# Side chains at the interface of a minibinder and an AAA family ATPase

The binder covers a mixed surface on an AAA family ATPase from Eubacteriales: an exposed β-strand, the helices beside it, and a neighbouring patch formed by residues nearer the C-terminus. Aromatic and aliphatic side chains lie here among many acidic ones.

Target sequence, possibly a single domain of the protein: MKKLNLIIADYDEEYLNSLYLYISSEYKAAFEINCFSNEELLLDGLKEIRNKDNLVLVIDERMYDKSIENMGISTIILLVDYDIDENDIKFIHKYKDIEFFKDKVIRAYSENNPENTTNLQSNNAETTIIPIYSPVGGSGKSTIAAAISVALSQQGKEVFYLNLEDIQSTDLYFNGENNKNLSDVIFEVKDRAENFASKLVSSINVDKNTNVSYLNPTESIFDIEDMTEEDAKWLVEGICSVKKYNYIVIDMSSKYNSLYNMILKSDLTRNIICPIISDNTSLIKLEKYVSNISYRDQRTIEKYYFLYNINNEKYQLEGLNSEYNVNFNTIIPENDQLRKLSGQDVINSDFIRYYMNKIIQELEL

Starting minibinder, 82 residues: MEAVEENGRLRLVVDDPEYAGRFQLVQFRRKVTVRILEPVPMELTRQALEVLEKLPDYNYELYAPDGRILVRRFRDLRADRR

Folding the sequences together gives this model.
Amino acid sequence: MKKLNLIIADYDEEYLNSLYLYISSEYKAAFEINCFSNEELLLDGLKEIRNKDNLVLVIDERMYDKSIENMGISTIILLVDYDIDENDIKFIHKYKDIEFFKDKVIRAYSENNPENTTNLQSNNAETTIIPIYSPVGGSGKSTIAAAISVALSQQGKEVFYLNLEDIQSTDLYFNGENNKNLSDVIFEVKDRAENFASKLVSSINVDKNTNVSYLNPTESIFDIEDMTEEDAKWLVEGICSVKKYNYIVIDMSSKYNSLYNMILKSDLTRNIICPIISDNTSLIKLEKYVSNISYRDQRTIEKYYFLYNINNEKYQLEGLNSEYNVNFNTIIPENDQLRKLSGQDVINSDFIRYYMNKIIQELEL
Amino acid sequence: MEAVEENGRLRLVVDDPEYAGRFQLVQFRRKVTVRILEPVPMELTRQALEVLEKLPDYNYELYAPDGRILVRRFRDLRADRR
């Protein structure tokens, strides 16, 4: 089954990036996607394509000219920001038609290529674990854990947020009406309760704004510390049993404890998001941590996705990677406007959502 | 310009020493990011894209000096592992 080769071109790189993240997360089985924000590079890229049988060009009307027209592309769709006939397959409205993007592309391609057929597939995933872990405190870890949970849920995924810190900030980000909490659940884990699934379901909250499932914070700072690897395994398996979640996002302690080994080394854990803030102490600690783990457990370190939170212009990344021998996969720039916002307003902001969607795309979630 | 693999990691080799320091290549699994750190002639930007296009088993991004993304390719490489 061959995918469509989708080329998207627009001078507006912010729009282009948003469209890319939406399509790559929703329709990754259907499309190979190439985005261009520069016409000269687009023309060069188009010349390098030998087989145009599965090619669809989606291009902003302002970028479309005779140079592109003369390349003989059979399926061309114009992006416009004015009202169009909804049934006109030659146009997509940039801001009103995002939900219908796939259907319009397939219709346009099928009309120009009636002998070719594609099956477009939704994302189809087993339950996977996404630990948010940092060897240093103050990394923005809890904000990232909540934010990526919301972003995944907004993309239509079933997400369970699990906080395994000793002192938990879950109620900063999520609201629910159930007053049971993670301590109630841990008690039932320790008891190996016969009806654990029922007790777990009765304790789960769902945030009405985000649809993220979660458990209220523990009552005791010792509840998480006293959990064994087997307790953690029991809990995670229970969460997987009560609903078909796509993801369990785990806000990890920085402490290297029994839960850490179970969760990070699990076959369900394919990706570990490791946030760090921009200061020398954090970068030195991260380098030492990575060096130690690389020596002892290469398979686990290969799961890491490093996220750099800039909180100070002085520690920009371009020089720091070479100095500390760590490659950061995503850099979140400083944004002074977010410093004034509540935890809920931060994780729901367009700024944070953009970077969470970038991470989701890069990890192929 | 060409991409050279050393110990499982890609590195970008730029022939013109005046501009060699203006490119940064970062790799994460099957994703390659090339950042143009300072302005270069457009011909060198085209050469960087040509290098990226010759990496059939990779997704890639190309960034302008102002942090604007110029080119990006996504393909679900997990689907191609069979």

Every structure and binding effect described here is a computational prediction, not a measurement.

In the starting complex, the binder's sixth strand pairs with the target backbone at Ile33, Cys35 and Ser37. The binder's helix lies over target Glu40, Leu41, Asp44 and Glu48, while its third and fourth strands reach the C-terminal patch. Each variant carries one substitution in the binder and is compared with the baseline, the best design up to that point.

## The binder's helix and its third and sixth strands

Changing lysine 54 to arginine is predicted to be tolerated, with binding about the same. Neither side chain makes a steady contact with the target from this helix position, and the positive charge is conserved, which probably explains the indifference. The baseline keeps lysine.

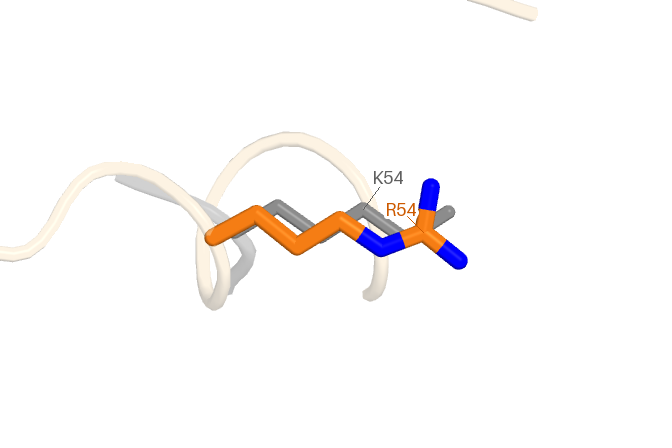
Lysine 54 to arginine, with the old side chain in gray and the new one in orange; target residues, blue in the close-ups, are too distant to appear here. Each close-up shows one of several predicted models, with close polar atoms joined by dashes; the text goes by what most predictions agree on, which may be fewer bonds.

With phenylalanine 28 changed to tyrosine, the variant is predicted to bind more weakly. Phe28, on the binder's third strand, rests against target Tyr305, Asn329 and Leu363. Tyrosine adds a hydroxyl at the tip of the ring, where the extra length may be hard to accommodate. The variant cannot be placed reliably on the target, so this remains an inference. Phenylalanine stays.

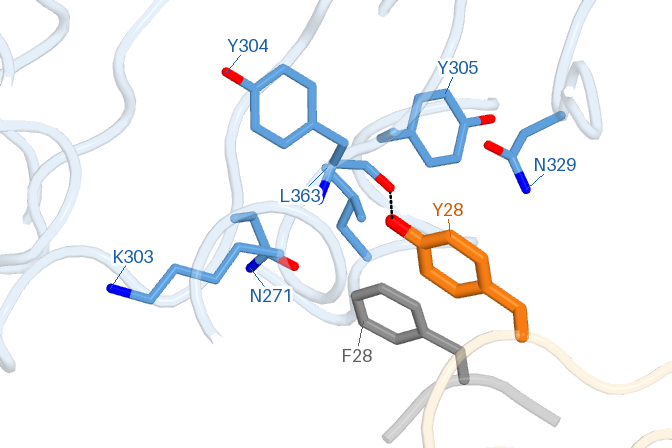
Phenylalanine 28 to tyrosine, among target residues including Tyr305, Asn329 and Leu363.

Arginine 72 to serine is predicted to weaken binding greatly. From the sixth strand, binder Arg72 hydrogen-bonds to target Asn17, lies against target Tyr20 and pairs its backbone with target Cys35. Serine could in principle keep the backbone bond but is probably too short for the other contacts. No dependable bound arrangement emerges, and the substitution is dropped.

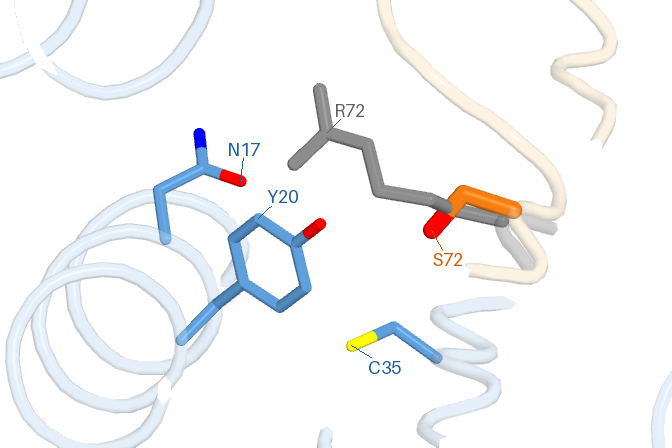
Arginine 72 to serine, with target Asn17, Tyr20 and Cys35.

## The pairing strand, its loop and the fourth strand

Arginine 68 to lysine is predicted to strengthen binding. In the loop leading into the sixth strand, both side chains lean on target Glu13, and both offer a positive charge to that acidic neighbour. Elsewhere, binder Glu61 is no longer close to the like charge of target Glu362. Less repulsion there may contribute, since the local contact does not explain the gain. Lys68 enters the baseline.

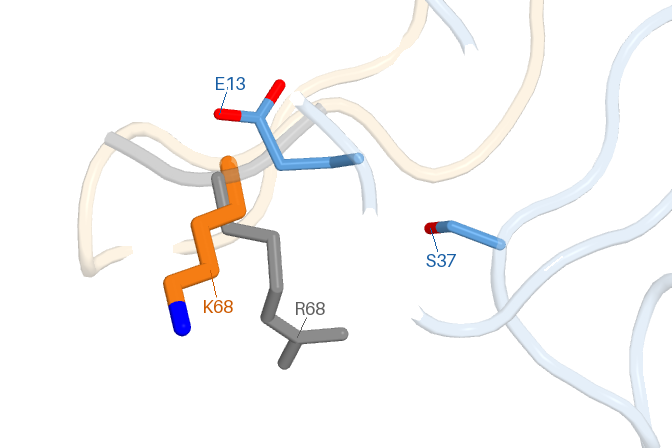
Arginine 68 to lysine, beside target Glu13 and Ser37.

The variant changing valine 71 to tyrosine is predicted to bind far worse. Binder Val71 points from the pairing strand toward target Phe36 and Leu41. A large phenolic ring plausibly crowds this hydrophobic spot and holds the strands apart, although the modelled complex is too uncertain to show it. Tyrosine is not carried forward.

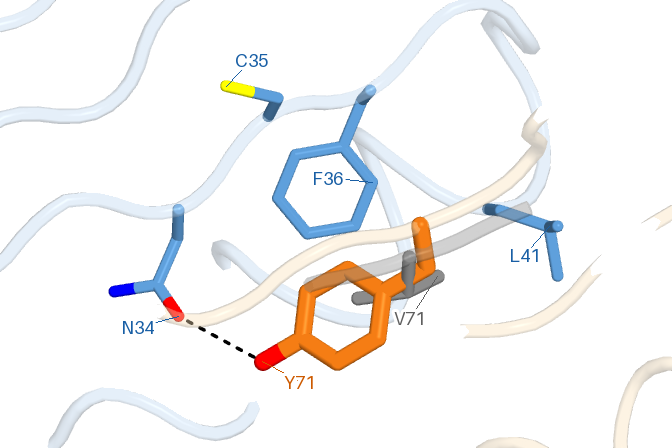
Valine 71 to tyrosine, with target Asn34, Cys35, Phe36 and Leu41.

Lysine 31 to isoleucine is predicted to be severely damaging. Lys31, on the binder's fourth strand, forms a salt bridge with target Glu362 in the starting design, but in the current baseline it only grazes target Gln361 and Glu362. With isoleucine, the binder has no well-defined placement. Losing a positive charge near an acidic patch may matter, but such light contacts do not account for so large an effect. Lysine remains.

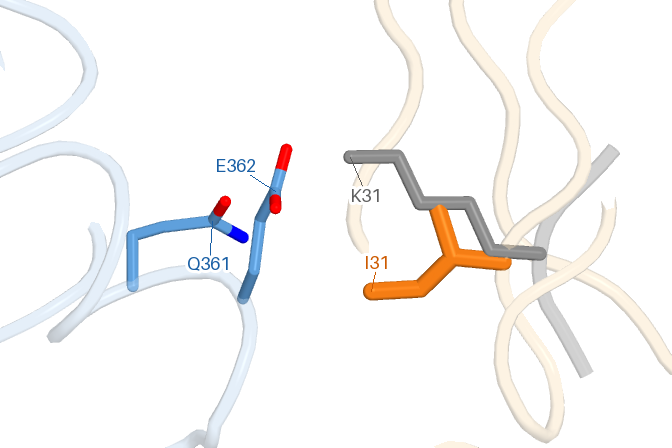
Lysine 31 to isoleucine, near target Gln361 and Glu362.

Changing valine 71 to alanine gives a variant predicted to bind more tightly. Alanine keeps the contact with target Phe36 and gives up the one with target Leu41. Around it, binder Leu49 now reaches target Phe36, and binder Arg72 settles against target Cys35. Together with the tyrosine result, this suggests a tight space where a small side chain lets its neighbours close in. The baseline now includes Ala71.

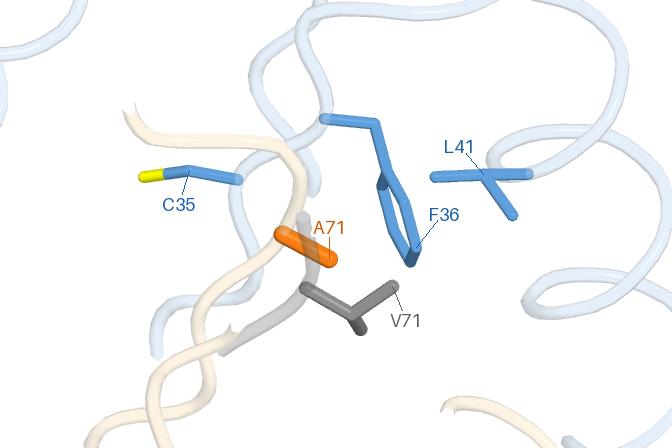
Valine 71 to alanine, with target Cys35, Phe36 and Leu41.

## The helix face and the first and fifth strands

Leucine 49 to valine is predicted to weaken binding sharply. From the binder's helix, Leu49 spans target Phe36 and Leu41, whereas the shorter valine touches only Leu41. Binder Arg46 gains packing against target Asp44, evidently without making up the difference. Lost reach is a likely cause, and valine's β-branched shape is also less suited to a helix. Leucine is retained.

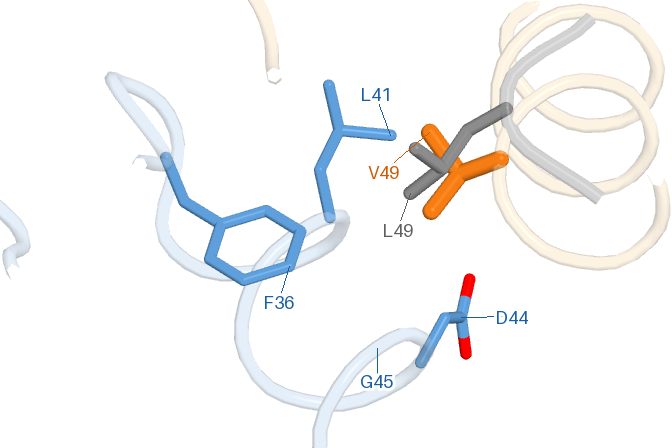
Leucine 49 to valine, facing target Phe36, Leu41, Asp44 and Gly45.

Binding is predicted to be essentially unchanged by glutamate 5 to phenylalanine. Although an acid gives way to an aromatic ring, neither engages the target consistently from this position on the binder's first strand. The baseline stays as it is.

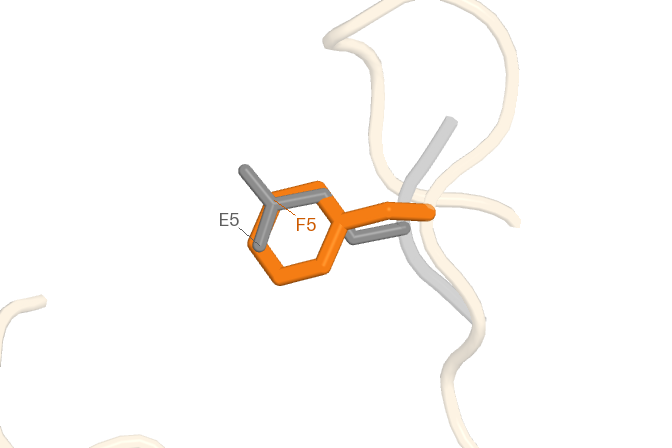
Glutamate 5 to phenylalanine, with no target residue near enough to be drawn.

With tyrosine 63 changed to threonine, the design is predicted to bind worse. Tyr63, on the binder's fifth strand, hydrogen-bonds to target Gln361. Threonine also has a hydroxyl, but holds it much nearer the backbone and makes no lasting target contact. Binder Phe74 meanwhile trades a contact with target Glu364 for one with target Ser24. The missing hydrogen bond is the simplest explanation, and tyrosine stays.

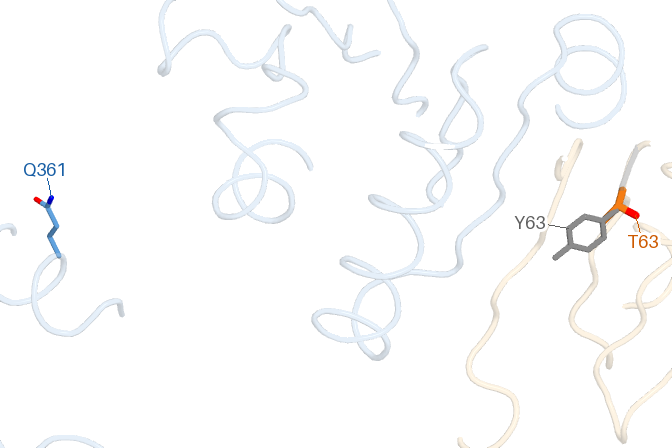
Tyrosine 63 to threonine, with target Gln361.

Glutamate 61 to lysine is predicted to be highly damaging. In this baseline, binder Glu61 also hydrogen-bonds to target Gln361 from the fifth strand. A positive charge might seem to suit the acidic C-terminus of the target, yet the lysine variant yields no trustworthy complex. Lysine's side chain cannot accept a hydrogen bond as glutamate's does, which may outweigh any attraction. The substitution is set aside.

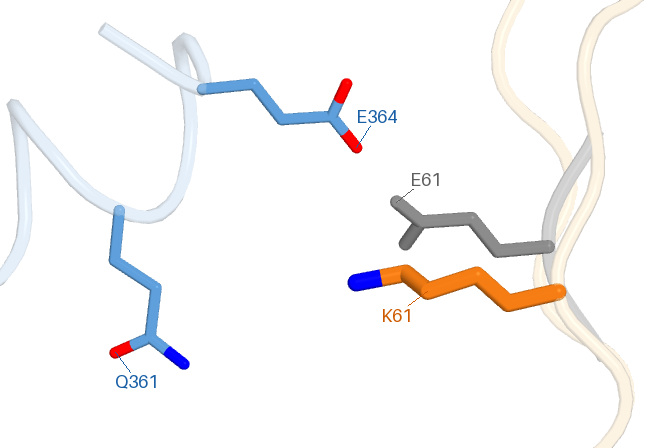
Glutamate 61 to lysine, near target Gln361 and Glu364.

## The arginines of the pairing strand

The variant changing arginine 73 to methionine is predicted to bind much more weakly. Binder Arg73 lies against target Asn34 across the paired strands. Methionine keeps a long, flexible chain but lacks the charged, polar tip, and the binder's position becomes uncertain. That tip may suit the polar surroundings, though the contact alone does not explain the size of the loss. Arginine is kept.

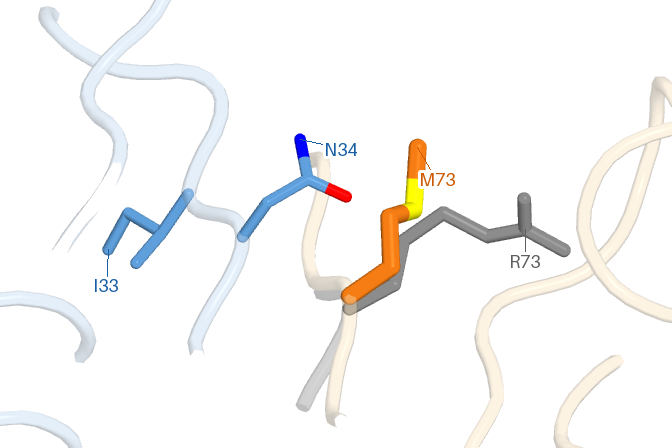
Arginine 73 to methionine, with target Ile33 and Asn34.

Arginine 72 to methionine is predicted to weaken binding substantially. Methionine preserves the packing against target Tyr20 and Cys35, along with the backbone bond to Cys35, and binder Phe74 picks up target Ser24. What disappears is the hydrogen bond to target Asn17. Since serine also fares badly here, the position appears to depend on arginine's charged, hydrogen-bonding tip at the end of a long chain. The baseline is unchanged.

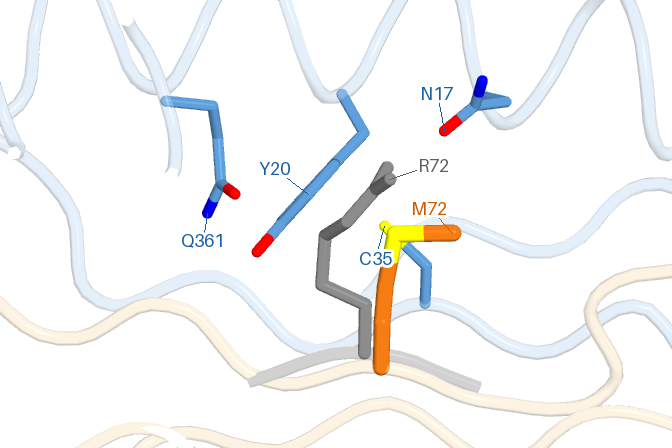
Arginine 72 to methionine, with target Asn17, Tyr20, Cys35 and Gln361.

## The helix contact and the C-terminal patch

Glutamate 53 to methionine is predicted to be advantageous. Glu53, on the binder's helix, rests against target Glu48, putting acid beside acid. Methionine keeps that contact without the charge and also covers target Gly45, whose lack of a side chain leaves room on the helix surface. Better packing and reduced repulsion may both contribute. Met53 joins the baseline.

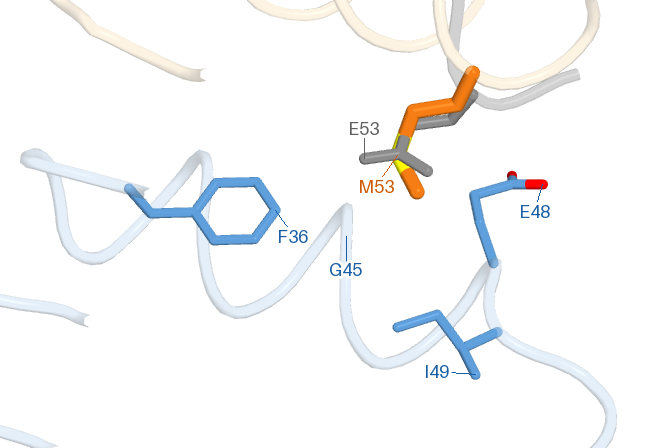
Glutamate 53 to methionine, facing target Phe36, Gly45, Glu48 and Ile49.

Changing phenylalanine 28 to asparagine is predicted to be tolerated, with no clear gain or loss. The ring's packing against target Tyr305, Asn329 and Leu363 gives way to glancing contact with target Asn329 and Glu362, while binder Phe74 gains target Ser24. The aromatic packing therefore seems dispensable, and tyrosine's penalty more likely reflects its size or hydroxyl placement than polarity as such. The baseline keeps phenylalanine.

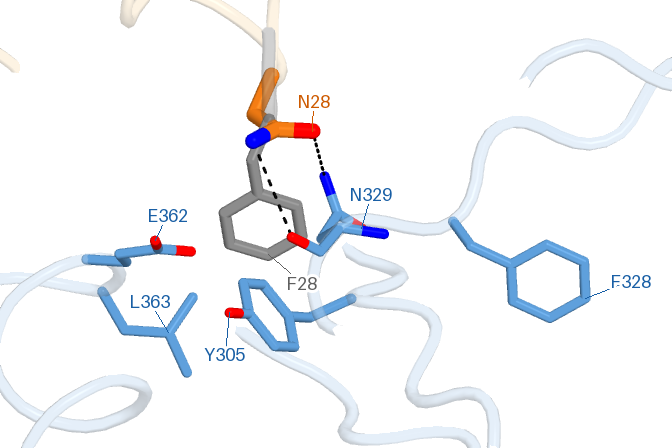
Phenylalanine 28 to asparagine, with target Tyr305, Phe328, Asn329, Glu362 and Leu363.

With leucine 49 changed to proline, the variant is predicted to bind far more weakly. The substitution removes the side chain that bridges target Phe36 and Leu41, and no reliable complex results. Proline also lacks the backbone amide hydrogen that a helix uses, so it probably distorts this part of the binder. Leucine stays.

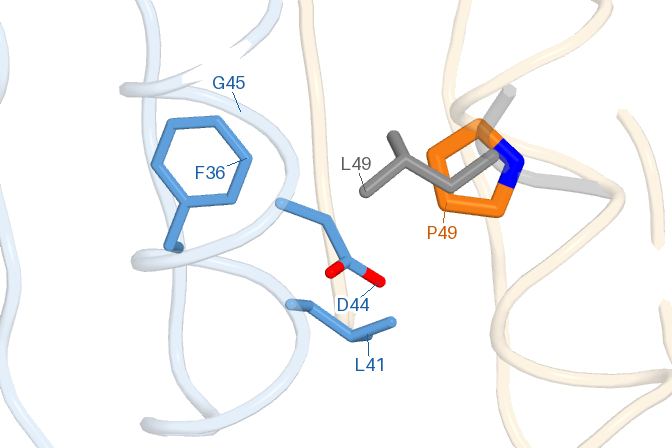
Leucine 49 to proline, overlaid on the baseline's bound position, with target Phe36, Leu41, Asp44 and Gly45.

## The whole interface

The best design combines arginine 68 to lysine, valine 71 to alanine and glutamate 53 to methionine. It is predicted to bind far more tightly than the starting design, and its interface is modelled with confidence.

Its sequence: MEAVEENGRLRLVVDDPEYAGRFQLVQFRRKVTVRILEPVPMELTRQALEVLMKLPDYNYELYAPDGKILARRFRDLRADRR

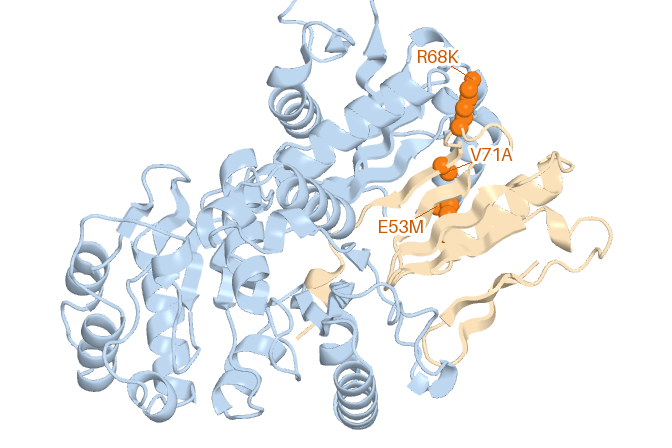
The whole final complex, with the target in pale blue, the binder in pale orange and the side chains that differ from the start as orange spheres.

The predictions favor a binder that pairs its sixth strand with the target backbone from Ile33 to Ser37. Along that binder strand, they favor a small side chain at position 71, facing target Phe36, and arginine at both 72 and 73, where methionine is a poor substitute. In the preceding loop, lysine is preferred to arginine at 68.

On the binder's helix, they favor leucine at 49, long enough to span target Phe36 and Leu41, and an uncharged methionine at 53, over target Gly45 and Glu48. Near target Gln361, they favor keeping the binder's polar Lys31, Glu61 and Tyr63. Binder positions 5 and 54 accept the substitutions tried, and position 28 accepts asparagine as well as phenylalanine.

The predictions argue against tyrosine at binder position 28, bulk at 71, a shorter or helix-breaking residue at 49, an acid at 53, a hydrophobic replacement at 31, and any substitution that gives up a hydrogen bond to target Asn17 or Gln361.